# Side-chain swaps in a minibinder against a Dyella response regulator

The target is a response regulator transcription factor from Dyella.

Target sequence: MATATQTIRVSFLDDHALVRLGLSRFVEQQPDLVIAGSYGASAEALTGLATSPTDVLVLDYALAPGDLSGSELILALKKKYPALNIIVLTASIDEMHMSACLEAGAAGVAHKKLPLPELMNAIRTIHGGQRFIDFQLSQP

Starting minibinder: STDELISLFTKKEKKILKKIIKKLEKYLNNGEDKKVEKYLKEIESDPEMKKAYDKLKKIFEENEPLTFAEFVDDFMEEEEKLQ

In silico complex, binder last:
């Protein structure tokens, strides 16, 4: 089974364990995607990404209280993993926080209500070198 | 609403599902991938566990991740009266 596949390595960082499980199962249904890591806290992701190389990290904007999160976390991840593409999922974000995520180095920002097939396409877009910004986040 | 999603479960199914969620969250948060897979197989082999878990899976498939996360949080925070 030695094939040269161009699969996209996807990791998740979200403090909701069952969401991570469900997202991982959905990714496994995509022939061009593979799960590289699944993390519940920022410290786990910062360490785990070193041993589980990732093309795209799907990052929940709001992690557990007291955890490193938001644009500060994005900066830390990009400093340690400059080639990592980050897409941020959020329940709501104002224009200032969205701009802060992009300035920190996120490749995309999407609402958590983005349907799963569209999230998979956003991952593919980001891996292809383009930014992804969910149109619904920019509407009043 | 999450109230409507919670109402889809019988009292017996809620008890079973709370146990399933607690154990899955424990294993997932501890990175115990082999235990997760073993437990998922156990769930599939028990008709009552499978029925409750299949409803949870359907909620995930039919809802956005945010709605599903809210459901799980509300479902697990549902408390019996203690006083």
């Amino acid at each position: 089974m030695a094939t040269a596949t161009q699969t996209i390595r996807v990791s998740f960082l979200d403090d909701h364990a069952l969401v991570r499980l469900g997202l991982s199962r959905f990714v496994e249904q995509q022939p061009d995607l593979v799960i590289a890591g699944s993390y519940g806290a920022s410290a786990e992701a910062l360490t785990g990404l070193a041993t589980s190389p990732t093309d795209v990290l799907v990052l929940d904007y709001a992690l557990a209280p007291g955890d490193l999160s938001g644009s500060e976390l994005i900066l830390a991840l990009k400093k340690k993993y400059p080639a990592l593409n980050i897409i941020v999922l959020t329940a709501s974000i104002d224009e200032m926080h969205m701009s802060a995520c992009l300035e920190a180095g996120a490749a995309g920002v999407a609402h958590k209500k983005l349907p799963l097939p569209e999230l998979m396409n956003a991952i593919r877009t980001i891996h292809g070198g383009q930014r992804f910004i969910d149109f619904q986040l920019s509407q009043p | 609403s999450t109230d409507e999603l919670i109402s889809l479960f019988t009292k017996k199914e809620k008890k079973i599902l709370k146990k399933i969620i607690k154990k899955l969250e424990k294993y997932l948060n501890n990175g115990e991938d082999k235990k997760v897979e073993k437990y998922l197989k156990e769930i599939e082999s028990d008709p009552e566990m499978k029925k409750a878990y299949d409803k949870l899976k359907k909620i995930f498939e039919e809802n956005e991740p945010l709605t599903f996360a809210e459901f799980v949080d509300d479902f697990m925070e549902e408390e019996e009266k203690l006083q």

Every structure and binding outcome here is a computer prediction, not a laboratory measurement.

1. Versus the starting sequence, which is the first working design, the N29D/Y53Q variant is predicted to be a far weaker binder. Before the swaps, binder Asn29 in helix 2 only grazes target Ala17 and Arg20, and binder Tyr53 in helix 4 brushes target Leu21. Afterward, the binder cannot be placed reliably on the target. Such light contacts do not explain so large a loss, and both swaps are dropped.

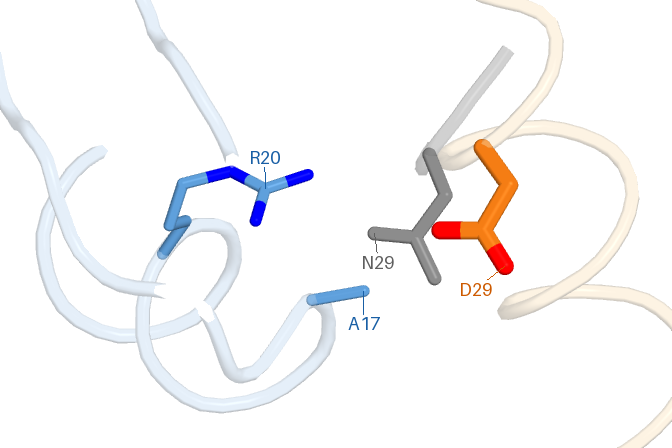
N29D beside target Ala17 and Arg20, with the old side chain in gray, the new one in orange and target residues in blue. Dashes in these pictures mark polar contacts in a single prediction; the text goes by what most predictions agree on, which may be fewer bonds.

2. In the L24F/E25F variant, predicted recognition of the target is much poorer than in the working design. Both positions lie in binder helix 2, where Leu24 rests against target Leu18 and Glu25 skims target Ala17 and Leu18. With the phenylalanines, no convincing complex forms. Adjacent rings may be too bulky for this face of the helix, though either swap alone could be responsible.

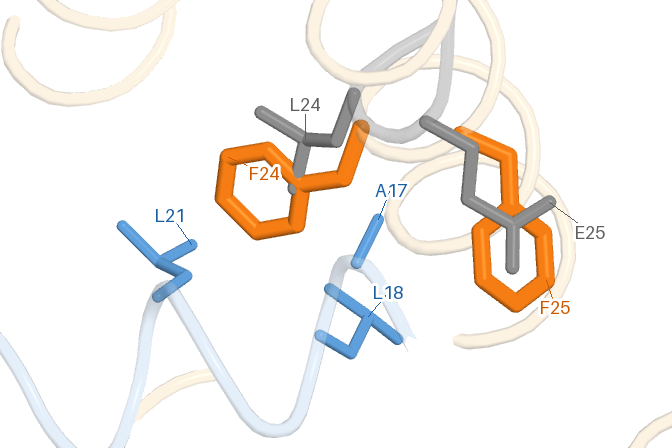
L24F/E25F with target Ala17, Leu18 and Leu21.

3. The sequence containing E25Y/A69W is expected to bind much more loosely than the working design. Binder Ala69, in helix 5, sits against target His16, while binder Glu25 lies at the edge of target Ala17 and Leu18. The variant has no dependable bound arrangement. Tryptophan plausibly overfills a space suited to alanine's methyl group, but the tyrosine may share the blame.

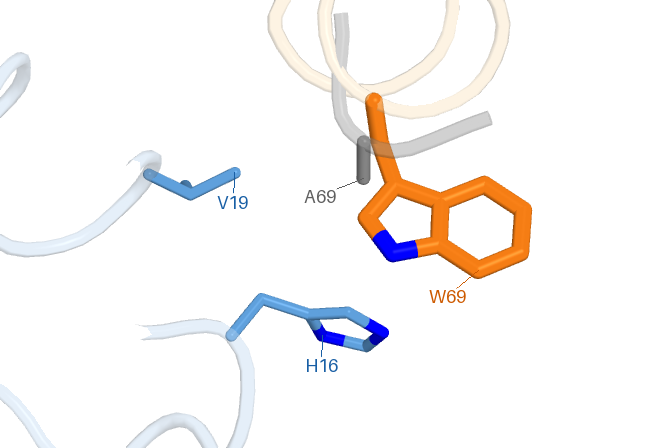
A69W with target His16 and Val19.

4. Compared with the working design, the E37V variant is modelled as the weaker binder. Glu37, in binder helix 3, forms a salt bridge with target Arg25. Valine is short and uncharged, and it keeps no lasting contact with the target. Because this swap comes alone, it is good evidence that the charge pair contributes, and the glutamate stays.

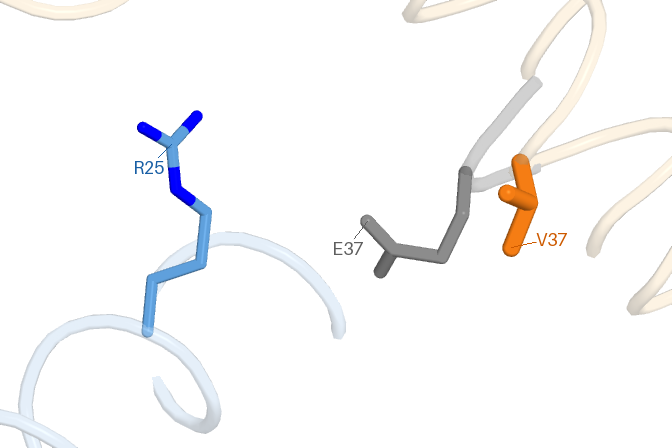
E37V with target Arg25.

5. With Y53T/F60I, computed recognition of the target falls far below that of the working design. In binder helix 4, Phe60 lies across target Gly22, Leu23 and Leu116, and Tyr53 just reaches target Leu21. The variant finds no clear binding position. Since glycine has no side chain, it can leave a shallow hollow that a flat ring might cover better than branched isoleucine does. However, the binder also loses Tyr53, so the cause is unsettled.

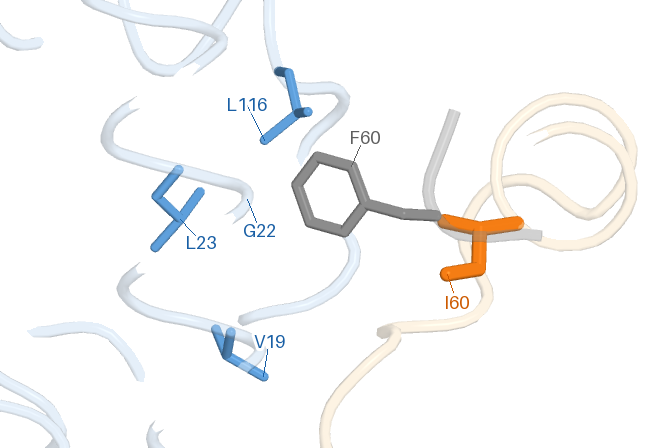
F60I laid onto the earlier design's pose, with target Val19, Gly22, Leu23 and Leu116.

6. The sequence carrying L24Y/N29Q is predicted to hold the target far more loosely than the working design. Binder Leu24 originally leans on target Leu18, and binder Asn29 makes glancing contact with target Ala17 and Arg20. The new complex is too uncertain to read contacts from. As in variant 2, an aromatic ring at position 24 may crowd helix 2, although each time a second swap clouds the interpretation.

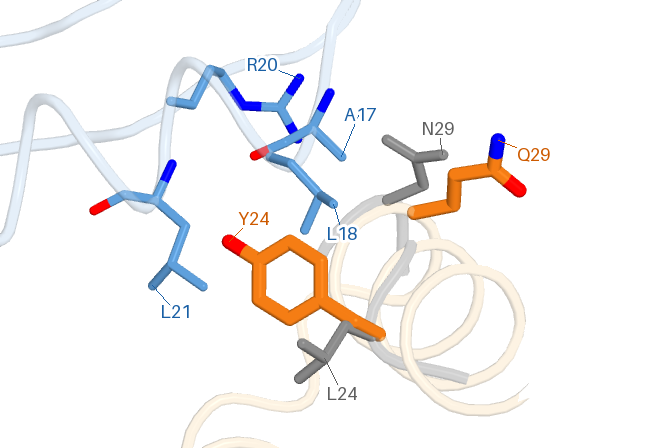
L24Y/N29Q laid onto the earlier design's pose, with target Ala17, Leu18, Arg20 and Leu21.

7. Versus the working design, the E64D variant is predicted to be the stronger binder. Position 64 sits in the binder loop before helix 5, and aspartate lies against target Lys113 just as glutamate does. Elsewhere, binder Leu28 gains a backbone hydrogen bond to target Arg20. The swap keeps the negative charge while removing a methylene group, so the shorter side chain may let the binder settle more favorably. E64D joins the working design.

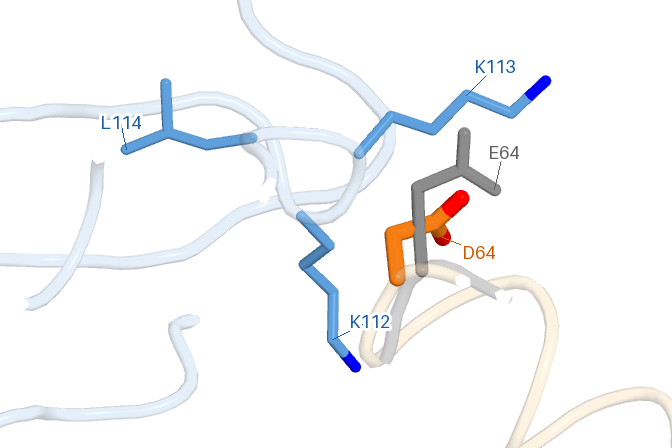
E64D with target Lys112, Lys113 and Leu114.

8. In the L40I/D64L variant, modelled recognition is poorer than in the working design. In binder helix 3, Leu40 brushes target Arg25, and isoleucine adds only a faint touch on target Leu21. Binder Leu64 still meets target Lys113, but binder Pro65 leaves target Leu116, binder Leu66 leaves target Lys113, and the hydrogen bond to target Arg20 disappears. A greasy residue in this loop may unsettle its neighbors, though an effect of L40I cannot be excluded. Neither swap is kept.

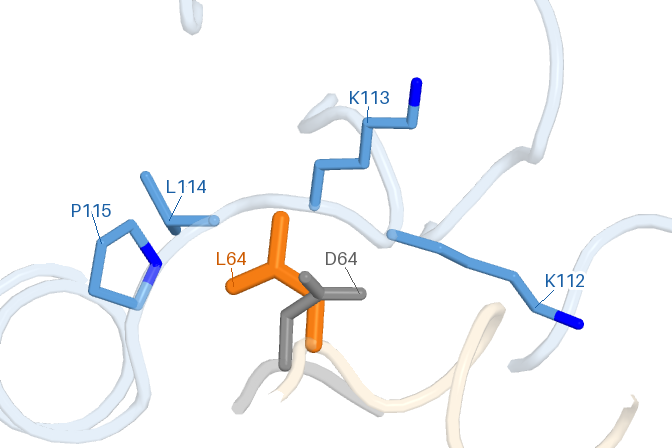
D64L with target Lys112, Lys113, Leu114 and Pro115.

9. The sequence containing L28F/F60Y is computed to bind far less tightly than the working design. Leu28, in binder helix 2, nestles against target Ala17 and Leu21 while its backbone bonds to target Arg20. Binder Phe60 covers target Gly22, Leu23 and Leu116. No trustworthy complex emerges after the swaps. A ring may be too large at 28, or tyrosine's hydroxyl may be unwelcome on the nonpolar patch beneath 60.

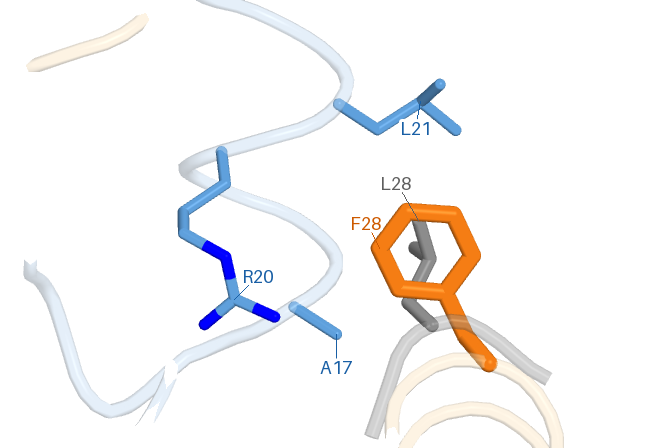
L28F with target Ala17, Arg20 and Leu21.

10. Against the working design, the P65L/L66P variant is expected to be the stronger binder. The swaps move a proline one step along the start of binder helix 5. Where Pro65 touches only target Leu116, Leu65 also reaches target Leu23. Binder Pro66 keeps the old leucine's contacts with target Lys112 and Lys113 but gives up target Ala91. Fuller coverage of the hydrophobic patch is a likely reason, although moving the proline could also reshape the backbone. Both swaps are carried forward.

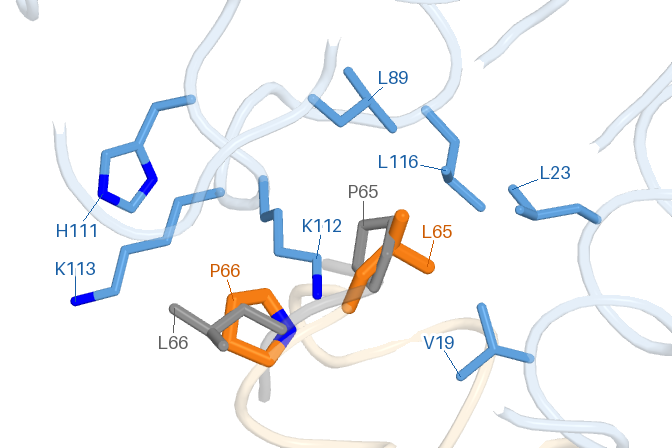
P65L/L66P with target residues including Leu23, Lys112, Lys113 and Leu116.

11. In the V36A/D64N variant, predicted recognition is about equal to that of the working design. Val36, in binder helix 3, hardly reaches target Leu21, and alanine makes no consistent contact. Binder Asn64 lies against target Lys113 as aspartate does. Meanwhile, target Leu18 picks up binder Leu24 and Val72 and loses binder Glu25. Unless the swaps offset each other, being short and polar seems to matter more than charge at 64. The working design is unchanged.

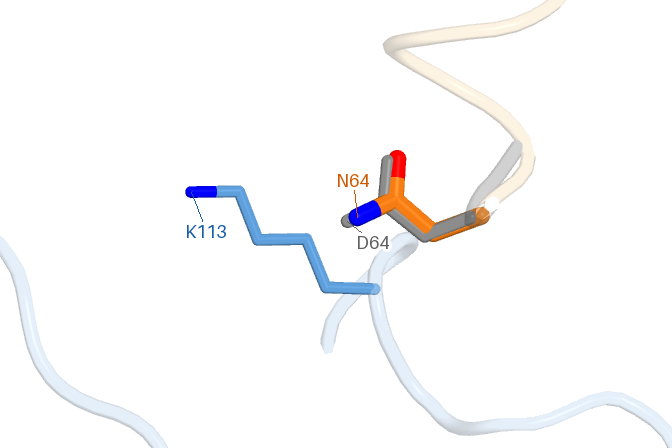
D64N with target Lys113.

12. The sequence with I21L/F60M is predicted to bind much more loosely than the working design. In binder helix 2, Leu21 meets target Leu18 more fully than Ile21 does, and binder Met60 retains phenylalanine's partners, target Gly22, Leu23 and Leu116. Binder Leu40 and Val72 even gain contact with target Arg25 and Leu18, respectively. But binder Phe68 parts from target Leu18, the hydrogen bond to target Arg20 goes, and binder Glu37 approaches the like charge of target Glu28. Flexible methionine may anchor less well than a ring, or the new leucine may shift the fit.

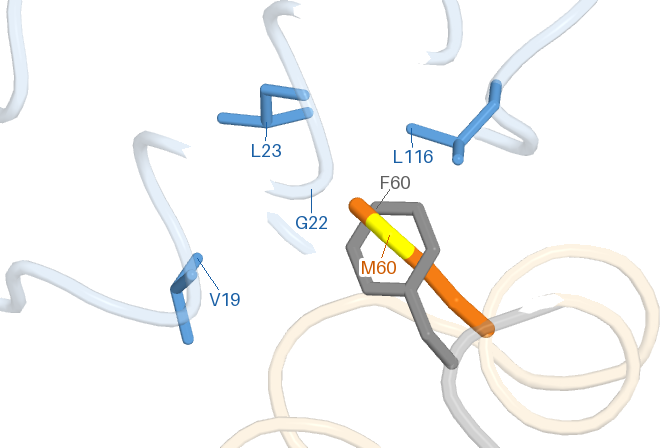
F60M with target Val19, Gly22, Leu23 and Leu116.

13. Versus the working design, the E25Q/E61Y variant is modelled as the stronger binder. Glu61, in binder helix 4, has no stable partner, whereas tyrosine lies against target Phe26 and hydrogen bonds to target Gln29. Binder Gln25 keeps glutamate's contact with target Leu18 but not with Ala17, and binder Val72 gains contact with that same leucine. Tyrosine's ring and hydroxyl suit neighboring aromatic and amide side chains, making it a plausible source of the gain, though neither swap is tested alone. Both enter the working design.

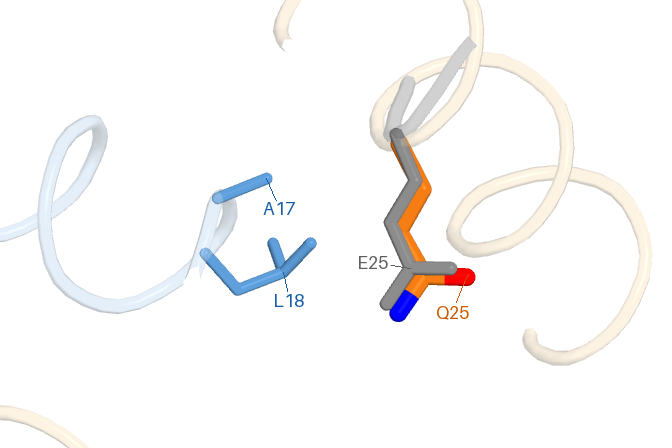
E25Q with target Ala17 and Leu18.

14. In the F68V variant, computed recognition is far poorer than in the working design. Phe68, in binder helix 5, presses against target Leu18 and Val19, while valine has no persistent contact with the target. Both side chains are hydrophobic, so this single swap suggests that the position also needs the ring's reach and surface area.

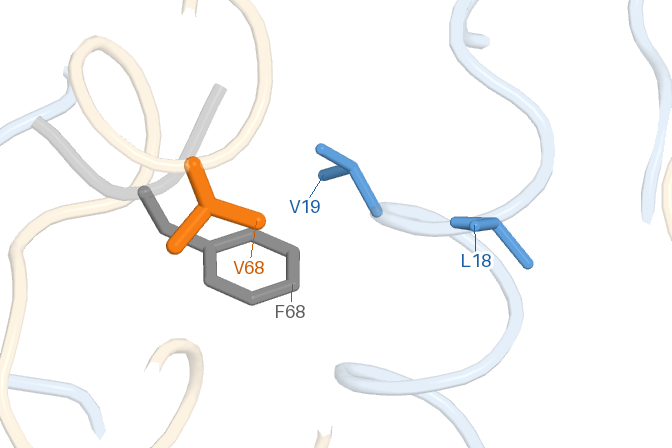
F68V with target Leu18 and Val19.

15. The sequence containing E37Q/V72W is expected to bind far more loosely than the working design. Glutamine removes the charge that binder Glu37 pairs with target Arg25. Tryptophan replaces compact Val72, which fits against target His16 and Leu18 from binder helix 5. The variant cannot be positioned with any certainty. The drop exceeds that of E37V in an earlier design, hinting that bulk at 72 adds to the cost of losing the salt bridge.

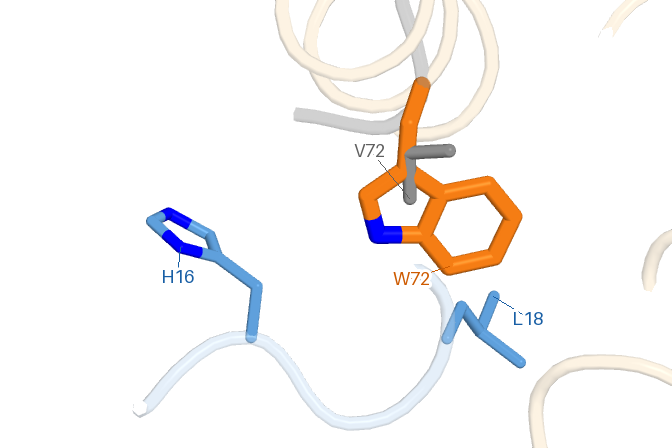
V72W with target His16 and Leu18.

16. Next to the working design, the F68Q/V72I variant is predicted to be much the weaker binder. Binder Phe68 and Val72 share target Leu18, with the ring also touching target Val19 and the valine target His16. No reliable complex is found once they change. Polar glutamine is probably a poor match for this surface, and since losing Phe68 is costly by itself, the result says little about isoleucine at 72.

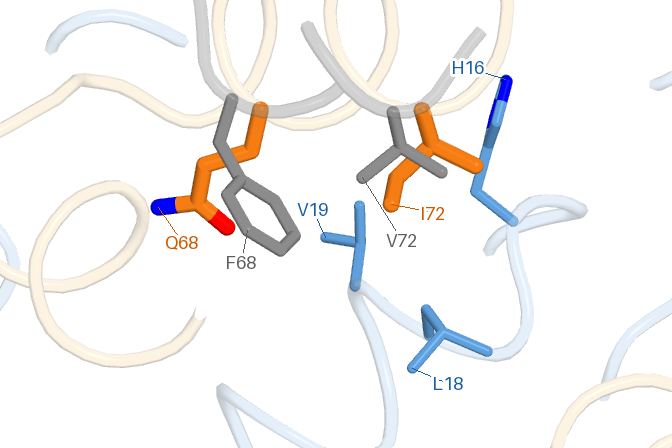
F68Q/V72I with target His16, Leu18 and Val19.

17. With F68S, modelled recognition is much poorer than in the working design. Small, polar serine replaces the binder ring that covers target Leu18 and Val19, and the binder no longer has a well-defined place on the target. Together with F68V, this points to a need for a large nonpolar side chain here. Phe68 stays.

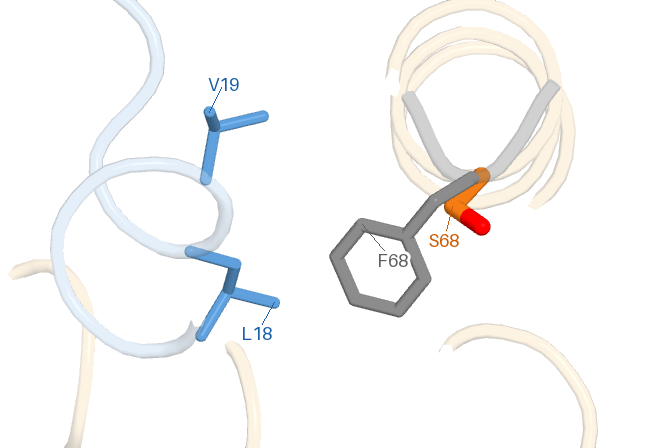
F68S with target Leu18 and Val19.

18. The sequence carrying L24W/L28Q is computed to bind far less tightly than the working design. Binder Leu24 touches target Leu21, and tryptophan extends that contact to target Leu18. Binder Gln28 stays against target Ala17 and hydrogen bonds to its backbone, but loses leucine's contact with target Leu21 and the backbone bond to target Arg20. Binder Gln25 also slips off target Leu18. The added contacts apparently fail to compensate, perhaps because tryptophan displaces the helix or glutamine covers a nonpolar surface poorly.

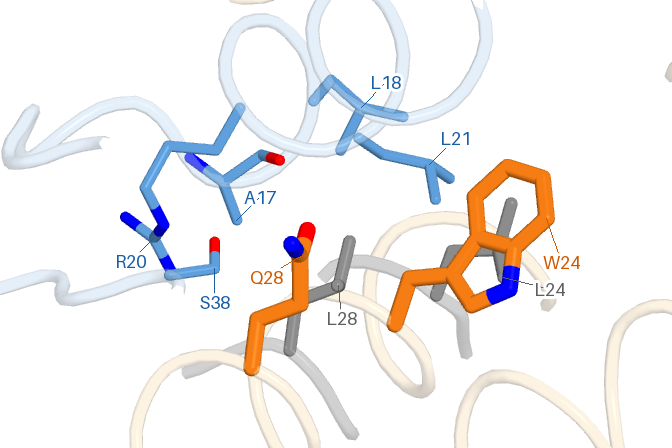
L24W/L28Q with target Ala17, Leu18, Arg20, Leu21 and Ser38.

19. Versus the working design, the F60W variant is predicted to be the weaker binder. Binder Trp60 covers target Gly22, Leu23 and Leu116 as phenylalanine does, and binder Leu65 gains target Val19. Over in helix 2, however, binder Leu24 moves from target Leu21 to Leu18, binder Gln25 loses target Leu18, and binder Leu28 loses its bond to target Arg20. The larger ring seems to fit locally at the price of shifting the rest of the interface, and the swap is dropped.

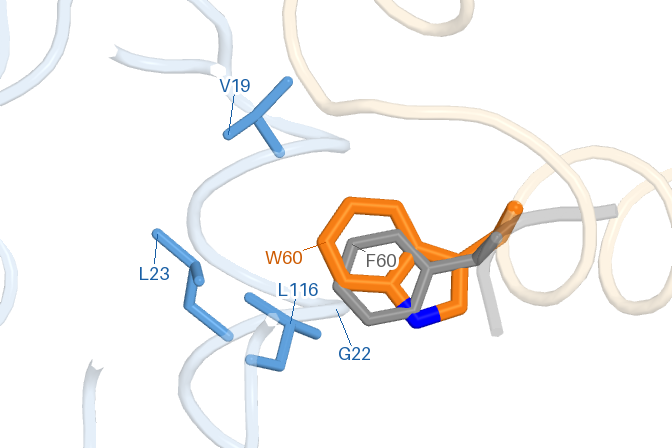
F60W with target Val19, Gly22, Leu23 and Leu116.

The best design overall is variant 13, which carries E25Q/E61Y/E64D/P65L/L66P. It is predicted to bind far better than the starting sequence, and its interface is modelled with confidence.

Final sequence: STDELISLFTKKEKKILKKIIKKLQKYLNNGEDKKVEKYLKEIESDPEMKKAYDKLKKIFYENDLPTFAEFVDDFMEEEEKLQ

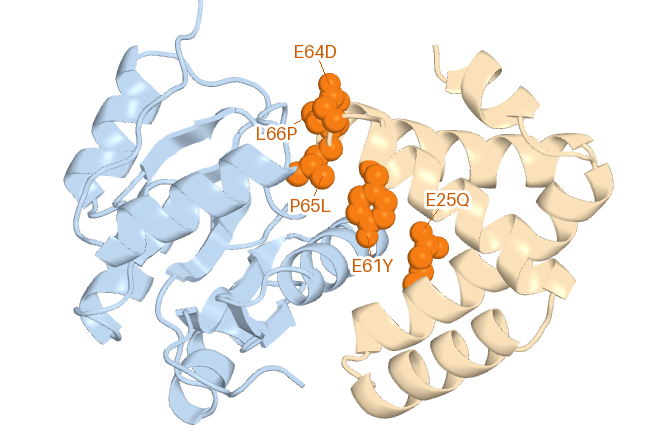
The whole final complex, with the target in pale blue, the binder in pale orange and the side chains that differ from the start as orange spheres.

For this target, the predictions favor closely fitted hydrophobic side chains along the helix running from its Ala17 to Gln29. Phenylalanine is preferred at binder position 68, over target Leu18 and Val19, and at binder position 60, over target Gly22, Leu23 and Leu116. Single swaps support both choices. Paired swaps give more tentative support to binder leucines at 24 and 28 against target Leu21, and to a leucine at 65 followed by proline at 66. Small binder residues, Ala69 and Val72, appear to suit the space by target His16, which also hydrogen bonds to binder Asp73 in the final model.

Around that core, the predictions favor glutamate at binder position 37 to pair with target Arg25, and a short polar residue at binder position 64 beside target Lys113. Tyrosine at binder position 61, favored together with glutamine at 25, extends the interface to target Phe26 and Gln29.

The binder changes to avoid, by these predictions, are shrinking Phe68, replacing Phe60 even with another hydrophobic residue, and removing the charge at 37. Aromatic rings at 24, 28, 69 or 72 also look risky: each is tried only alongside another swap, but every such variant is predicted to bind far more weakly.